# Fitting a nanobody to a GlxA family regulator

How can a binder cover exposed aromatic and aliphatic side chains while satisfying the arginines and aspartates around them? That is the problem posed by this mostly helical site on a Burkholderiaceae GlxA family transcriptional regulator with an amidase domain.

Target sequence: MIAIQQYMLDNLAVEHTLASLAERAHMSARNMTRLFSKECGIRPTLFLNNARIDAARRYLESTDLPLRDIARWCGFDGTDGLRRTFQRRLQINPADYRSRFRSADSPDRRQDVVAHAR

Starting nanobody: QVQLVETGGGLVQAGGSLRLSCAASGRTSSDDPMAWFRQAPGTEREFVALIFDSGSAIYADSVKGRFVISRDNDKNMAYLQMNSLKSEDTAIYYCGAGVRSNYGIFPPSGQVDYWGQGTQVTVSS

Numbering runs sequentially along each chain and follows no antibody scheme. Every structure here is modelled, and every binding outcome is predicted from those models rather than measured.

In the starting design, our first lead, binder Pro33, Leu50, Phe52 and Val99 pack against target Trp73. CDR2 also meets target Asp69 and Arg72, while CDR3 reaches target Leu9, Asp10, Arg58 and Tyr59.

## Round 1: S101F+N102Y

Does S101F+N102Y leave affinity intact?

Prediction: No, affinity drops.

In CDR3, Ser101 packs against target Trp73 and hydrogen-bonds to its backbone. Phe101 adds contact with target Tyr59 but forfeits that bond. Binder Asn102 rests on target Asp10, whereas Tyr102 only grazes Leu9 and Asp10. Either loss could be responsible, and neither edit is kept.

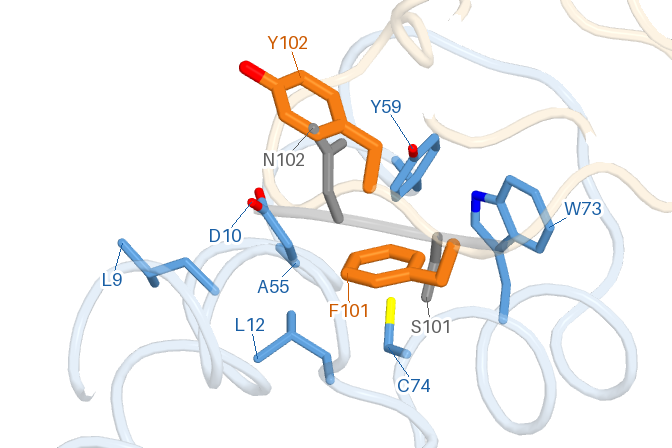
S101F+N102Y, with old side chains in gray, new ones in orange and target residues, including Asp10, Tyr59 and Trp73, in blue. In every panel, a dashed line is a polar contact in that particular model; the discussion ignores those that don't recur across predictions.

## Round 2: S56Y

Is S56Y a gain or a loss for binding?

Prediction: Seemingly a loss.

Ser56 in CDR2 lightly brushes target Leu65, Pro66 and Asp69. Tyrosine packs against target Asp64, Leu65 and Pro66, so the contacts alone do not explain the decline. Serine stays.

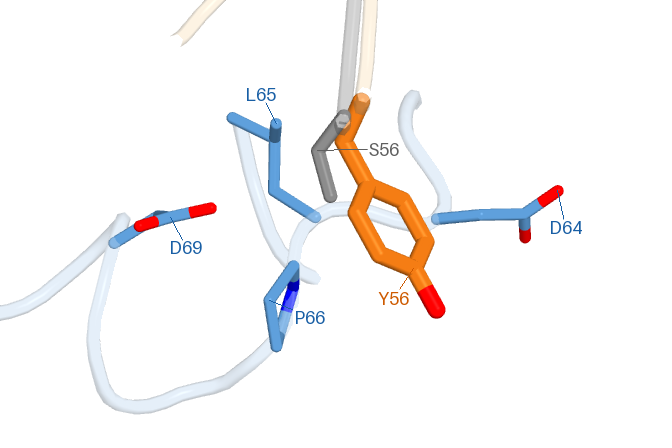
S56Y beside target Asp64, Leu65, Pro66 and Asp69.

## Round 3: F52Y+Y103W

Will F52Y+Y103W bind the target worse?

Prediction: Yes, far worse.

Phe52 in CDR2 lies against target Leu65, Asp69 and Trp73. Tyr103 in CDR3 packs against target Leu9, Ala51, Asp54 and Arg58, with hydrogen bonds that include one to Asp54. The variant cannot be placed reliably, so its contacts are unknown. Burying a hydroxyl at 52 or enlarging the ring at 103 could be costly. Both edits are dropped.

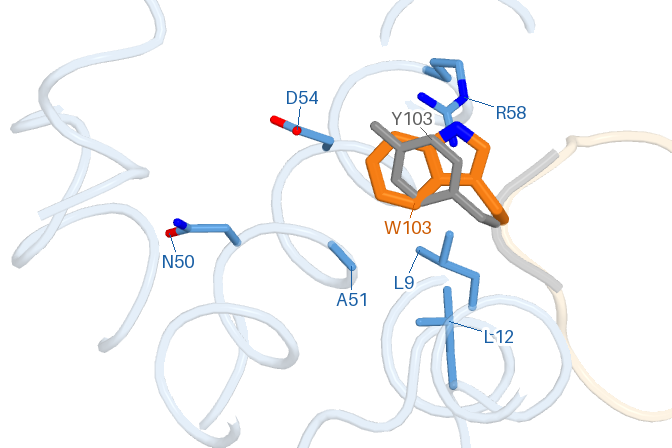
The Y103W edit near target Leu9, Ala51, Asp54 and Arg58.

## Round 4: I58L

Is affinity unchanged by I58L?

Prediction: No, affinity actually increases.

Ile58 in CDR2 contacts target Tyr59 and Leu65. Leucine keeps both and adds target Thr63, although binder Gln111 stops packing against target Asp10. Moving the branch point probably fits the same hydrophobic bulk more comfortably to this patch. I58L enters the current lead.

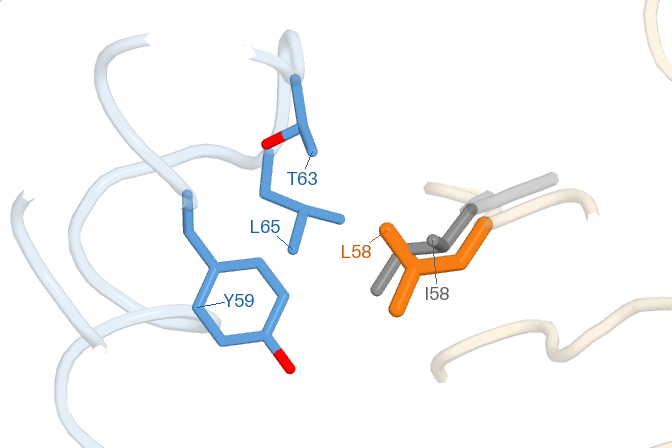
I58L beside target Tyr59, Thr63 and Leu65.

## Round 5: F52M+L58E

Would you call F52M+L58E a gain or a loss?

Prediction: Seemingly a large loss.

Binder Phe52 and Leu58 together cover target Leu65 and its neighbours. Methionine removes an aromatic partner for target Trp73, and glutamate brings charge to a largely nonpolar patch. Either may hurt, but no trustworthy pose emerges to show how. The current lead stands.

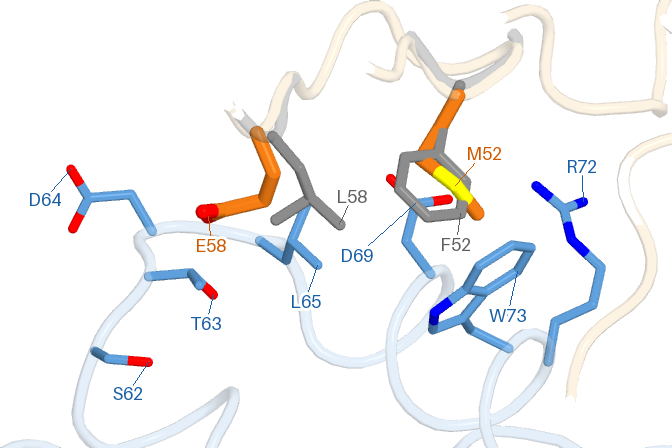
F52M+L58E laid onto the earlier design's pose, near target Thr63, Leu65, Asp69 and Trp73.

## Round 6: Y103W+G104R

Is Y103W+G104R going to bind worse?

Prediction: Yes, worse.

In CDR3, Trp103 retains packing against target Leu9 and a backbone hydrogen bond to Arg58, but loses tyrosine's contacts with Ala51 and Asp54 and its backbone bond to Leu9. Binder Arg104 simply repeats glycine's backbone bond to target Tyr59. Elsewhere, binder Arg100 gains a bond to target Asn11, while binder Leu58 leaves Tyr59. The losses may outweigh the gains, and the pair is discarded.

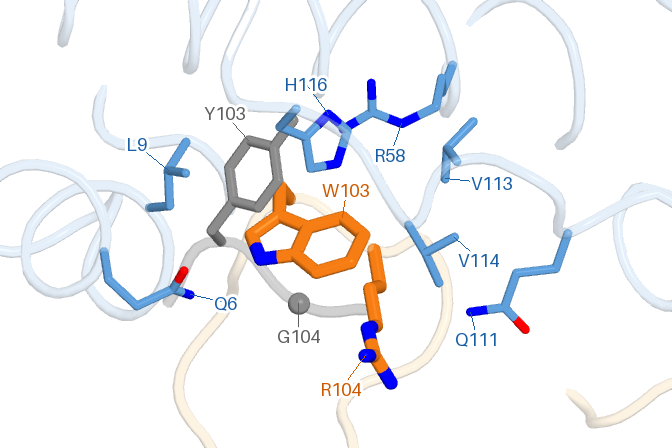
Y103W+G104R with target residues including Gln6, Leu9 and Arg58.

## Round 7: S54F

Does S54F preserve affinity?

Prediction: No, affinity falls.

Ser54 in CDR2 hydrogen-bonds to target Asp69. Phenylalanine has no hydroxyl to offer and leans on target Arg68 instead. That packing apparently cannot repay the lost bond to a carboxylate, so serine remains.

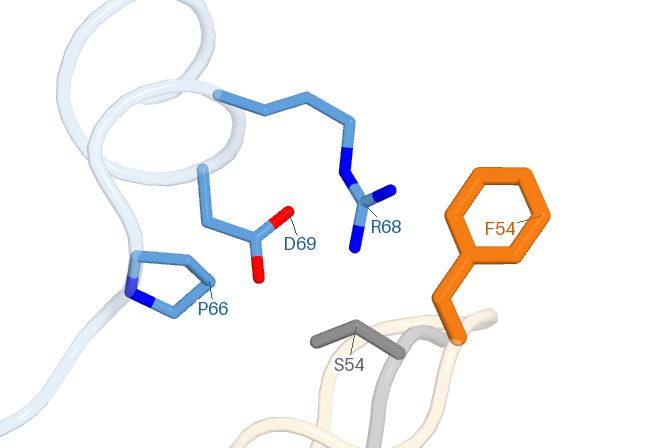
S54F near target Pro66, Arg68 and Asp69.

## Round 8: L58F+G104P

In your view, is L58F+G104P a gain or a loss?

Prediction: Seemingly a severe loss.

Binder Leu58 sits against target Tyr59, Thr63 and Leu65, and the backbone of binder Gly104 bonds to Tyr59. Phenylalanine adds bulk, while proline restricts the backbone and removes its amide hydrogen. Either could disturb the fit, but the variant's placement is too uncertain to tell. Neither is adopted.

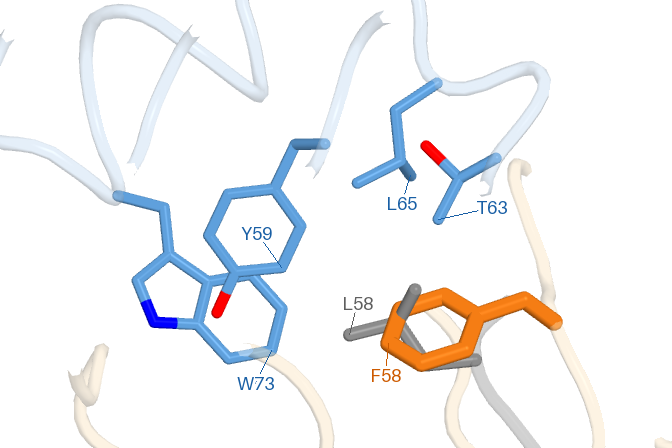
The L58F edit among target Tyr59, Thr63, Leu65 and Trp73.

## Round 9: N102G+Y103P

Will N102G+Y103P bind the target worse?

Prediction: No, better.

Binder Asn102 gives up its packing against target Asp10, and binder Tyr103 its contacts with target Leu9, Ala51 and Asp54. Now Gly102 and Pro103 both hydrogen-bond to target Arg58 through their backbones, where only position 103 did before.

The effects spread. Binder Val99 gains a backbone bond to target Trp73, binder Arg100 bonds to the backbone of target Asp10, and binder Ser101 reaches target Tyr59. That tyrosine loses packing from binder Leu58 and a bond from binder Ile105. Flexible glycine beside rigid proline may allow a better loop shape, though neither edit can be credited alone. Both join the current lead.

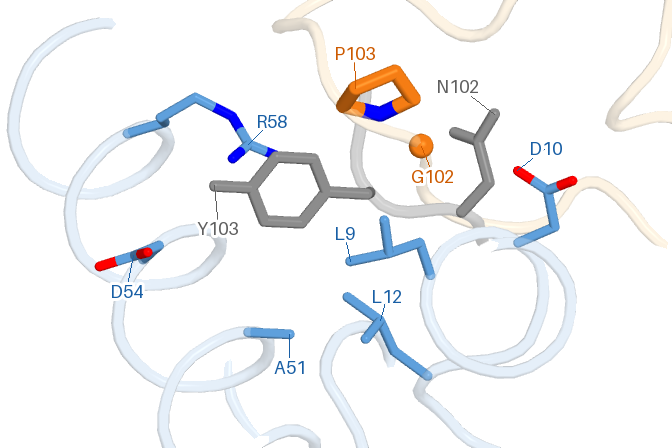
N102G+Y103P near target Leu9, Asp10, Asp54 and Arg58.

## Round 10: R100Q

Does R100Q leave affinity intact?

Prediction: No, affinity drops.

Arg100 in CDR3 hydrogen-bonds to target Asn11 and the backbone of Asp10. Shorter, neutral glutamine merely skims target Asp10 and Trp73, and binder Ser101 loses its contact with target Tyr59. Arginine's reach and donor groups seem to help anchor the loop, and it stays.

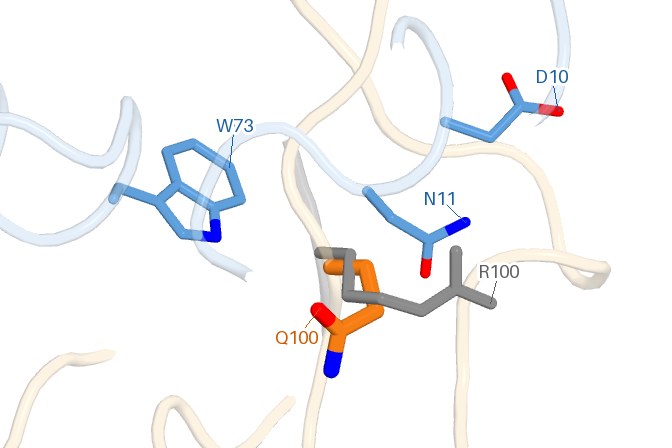
R100Q beside target Asp10, Asn11 and Trp73.

## Round 11: L58K

Is L58K a gain or a loss for binding?

Prediction: Seemingly a large loss.

In the current lead, Leu58 touches target Thr63, Leu65 and Trp73. The lysine variant yields no dependable pose. A likely cause is the cost of stripping water from a charged amine against this hydrophobic surface, which would also fit the earlier glutamate variant. Leucine is retained.

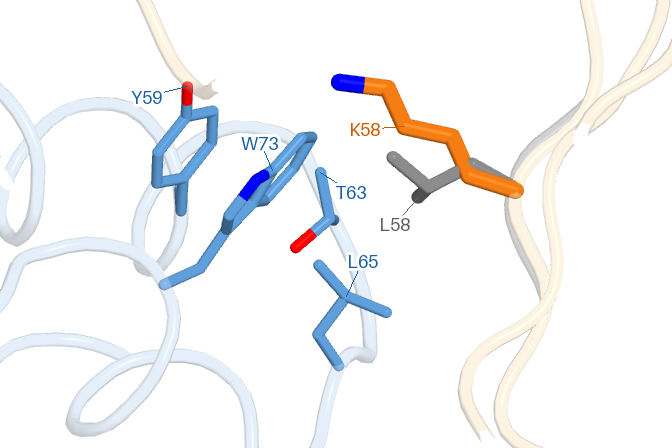
L58K with target Tyr59, Thr63, Leu65 and Trp73.

## Round 12: L58F

Is L58F on its own going to bind worse?

Prediction: Yes, worse.

Binder Phe58 meets the same target residues as leucine: Thr63, Leu65 and Trp73. Those contacts do not explain the difference. Since isoleucine also trails leucine, shape probably matters here as well as hydrophobicity. The current lead is unchanged.

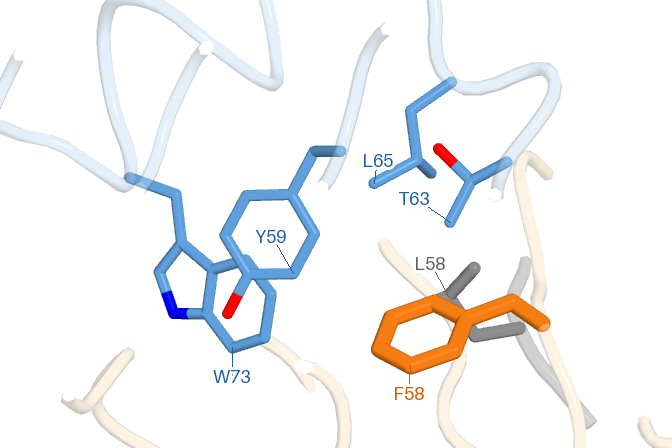
L58F beside target Tyr59, Thr63, Leu65 and Trp73.

## Round 13: S101P

Is affinity unchanged by S101P?

Prediction: No, affinity actually rises.

Pro101 in CDR3 keeps serine's packing against target Tyr59 and Trp73 but gives up the hydrogen bond to the Trp73 backbone. Its compact ring may steady the loop against these aromatics. The bond thus appears dispensable in this loop, which cautions against blaming it alone for round 1. S101P is carried forward.

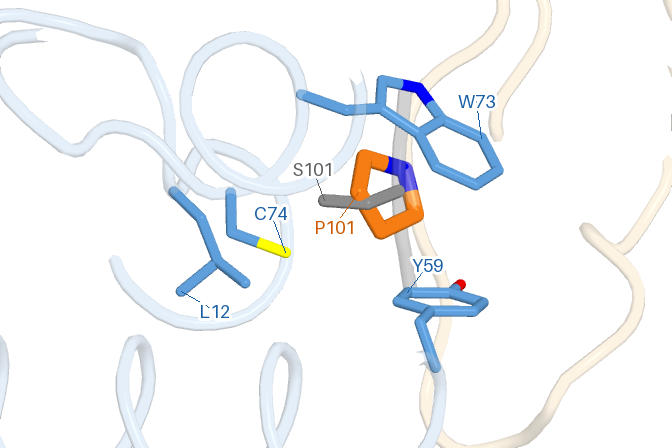
S101P near target Leu12, Tyr59, Trp73 and Cys74.

## Round 14: P103E

Would you call P103E a gain or a loss?

Prediction: Seemingly neither; a wash.

Binder Glu103 makes the same backbone hydrogen bond to target Arg58 as proline, and no salt bridge appears despite their opposite charges. This suggests that the position now works mainly through its backbone. The current lead keeps proline.

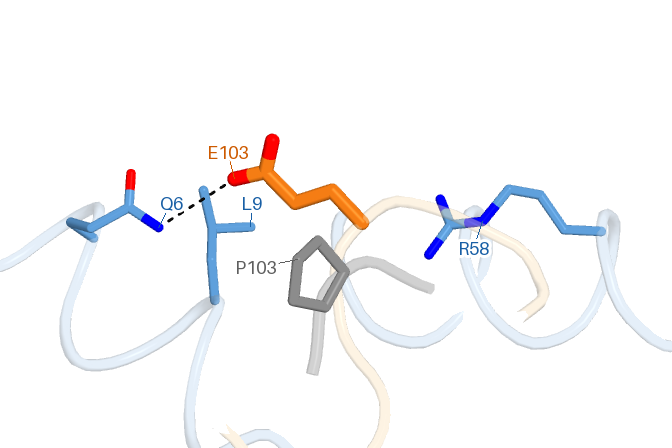
P103E near target Gln6, Leu9 and Arg58.

## Round 15: F52Y+D53E

Will F52Y+D53E bind the target worse?

Prediction: Yes, worse.

In CDR2, Tyr52 preserves phenylalanine's packing against target Leu65, Asp69 and Trp73. Binder Glu53 keeps aspartate's salt bridge to target Arg72 and avoids its close approach to negatively charged Asp69. These contacts leave the decline unexplained, though burying a hydroxyl or ordering a longer side chain could carry a cost. Both edits are set aside.

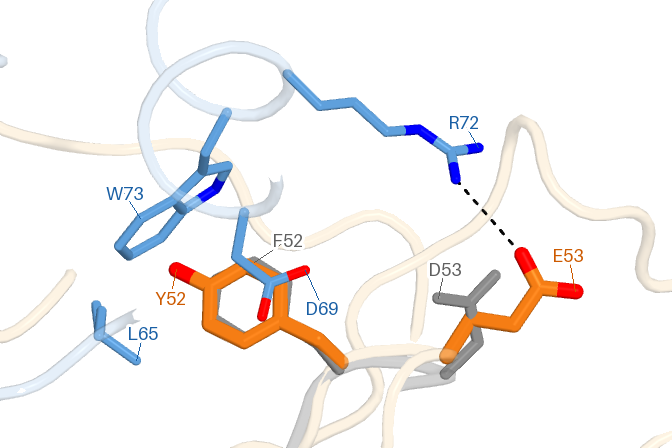
F52Y+D53E beside target Leu65, Asp69, Arg72 and Trp73.

## Round 16: G102Y

Does G102Y preserve affinity?

Prediction: No, affinity drops sharply.

The backbone of binder Gly102 bonds to target Arg58, whereas that of Tyr102 bonds to target Tyr59. Binder Gly104 loses its own bond to Tyr59, and binder Pro101 picks up target Leu12. A bulky residue seems to rearrange a turn that glycine accommodates. Glycine stays.

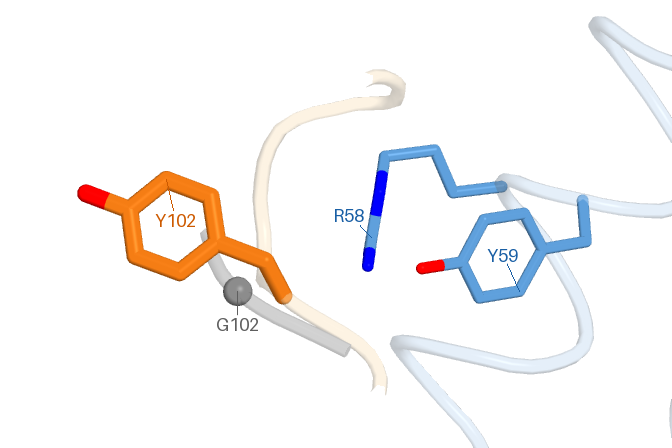
G102Y near target Arg58 and Tyr59, with the old binder laid onto the new pose.

## The resulting design: I58L+S101P+N102G+Y103P

The best design overall combines the edits of rounds 4, 9 and 13. It is predicted to bind far better than the starting nanobody, and its interface is modelled with confidence.

Final sequence: QVQLVETGGGLVQAGGSLRLSCAASGRTSSDDPMAWFRQAPGTEREFVALIFDSGSALYADSVKGRFVISRDNDKNMAYLQMNSLKSEDTAIYYCGAGVRPGPGIFPPSGQVDYWGQGTQVTVSS

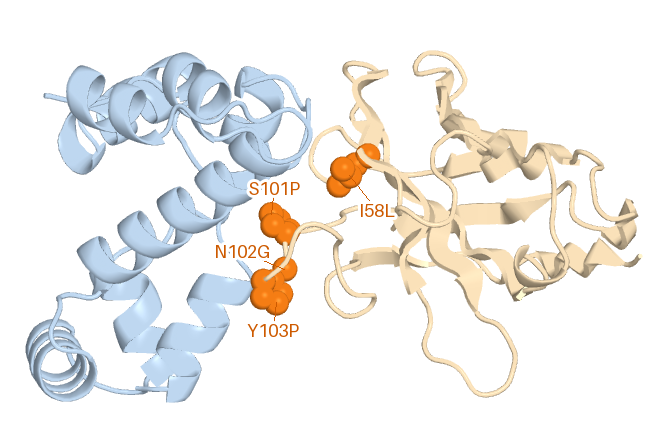
The whole final complex, with the target in pale blue, the binder in pale orange and the side chains that differ from the start as orange spheres.

## What this target wants from a binder

The predictions favor closely fitted nonpolar cover for target Trp73, Tyr59 and Leu65, supplied by binder Pro33, Leu50, Phe52, Pro101, Ile105 and Pro107. At binder position 58, beside target Thr63, they prefer leucine to isoleucine or phenylalanine.

Around that patch they favor polar partners: binder Ser54 and Ser56 for target Asp69, and binder Arg100 for the backbone of target Asp10. Binder Asp53 supplies a salt bridge to target Arg72, though it is never edited alone.

In CDR3 they favor a Pro101, Gly102, Pro103, Gly104 turn that presents its backbone to target Arg58 and Tyr59, with glutamate about equally acceptable at 103.

The predictions argue against charge at binder position 58, aromatic rings at 54, 56 or 102, and glutamine at 100. Replacing binder Phe52 or Gly104, or introducing Phe101 or Trp103, also looks unfavorable, but that evidence comes only from paired edits.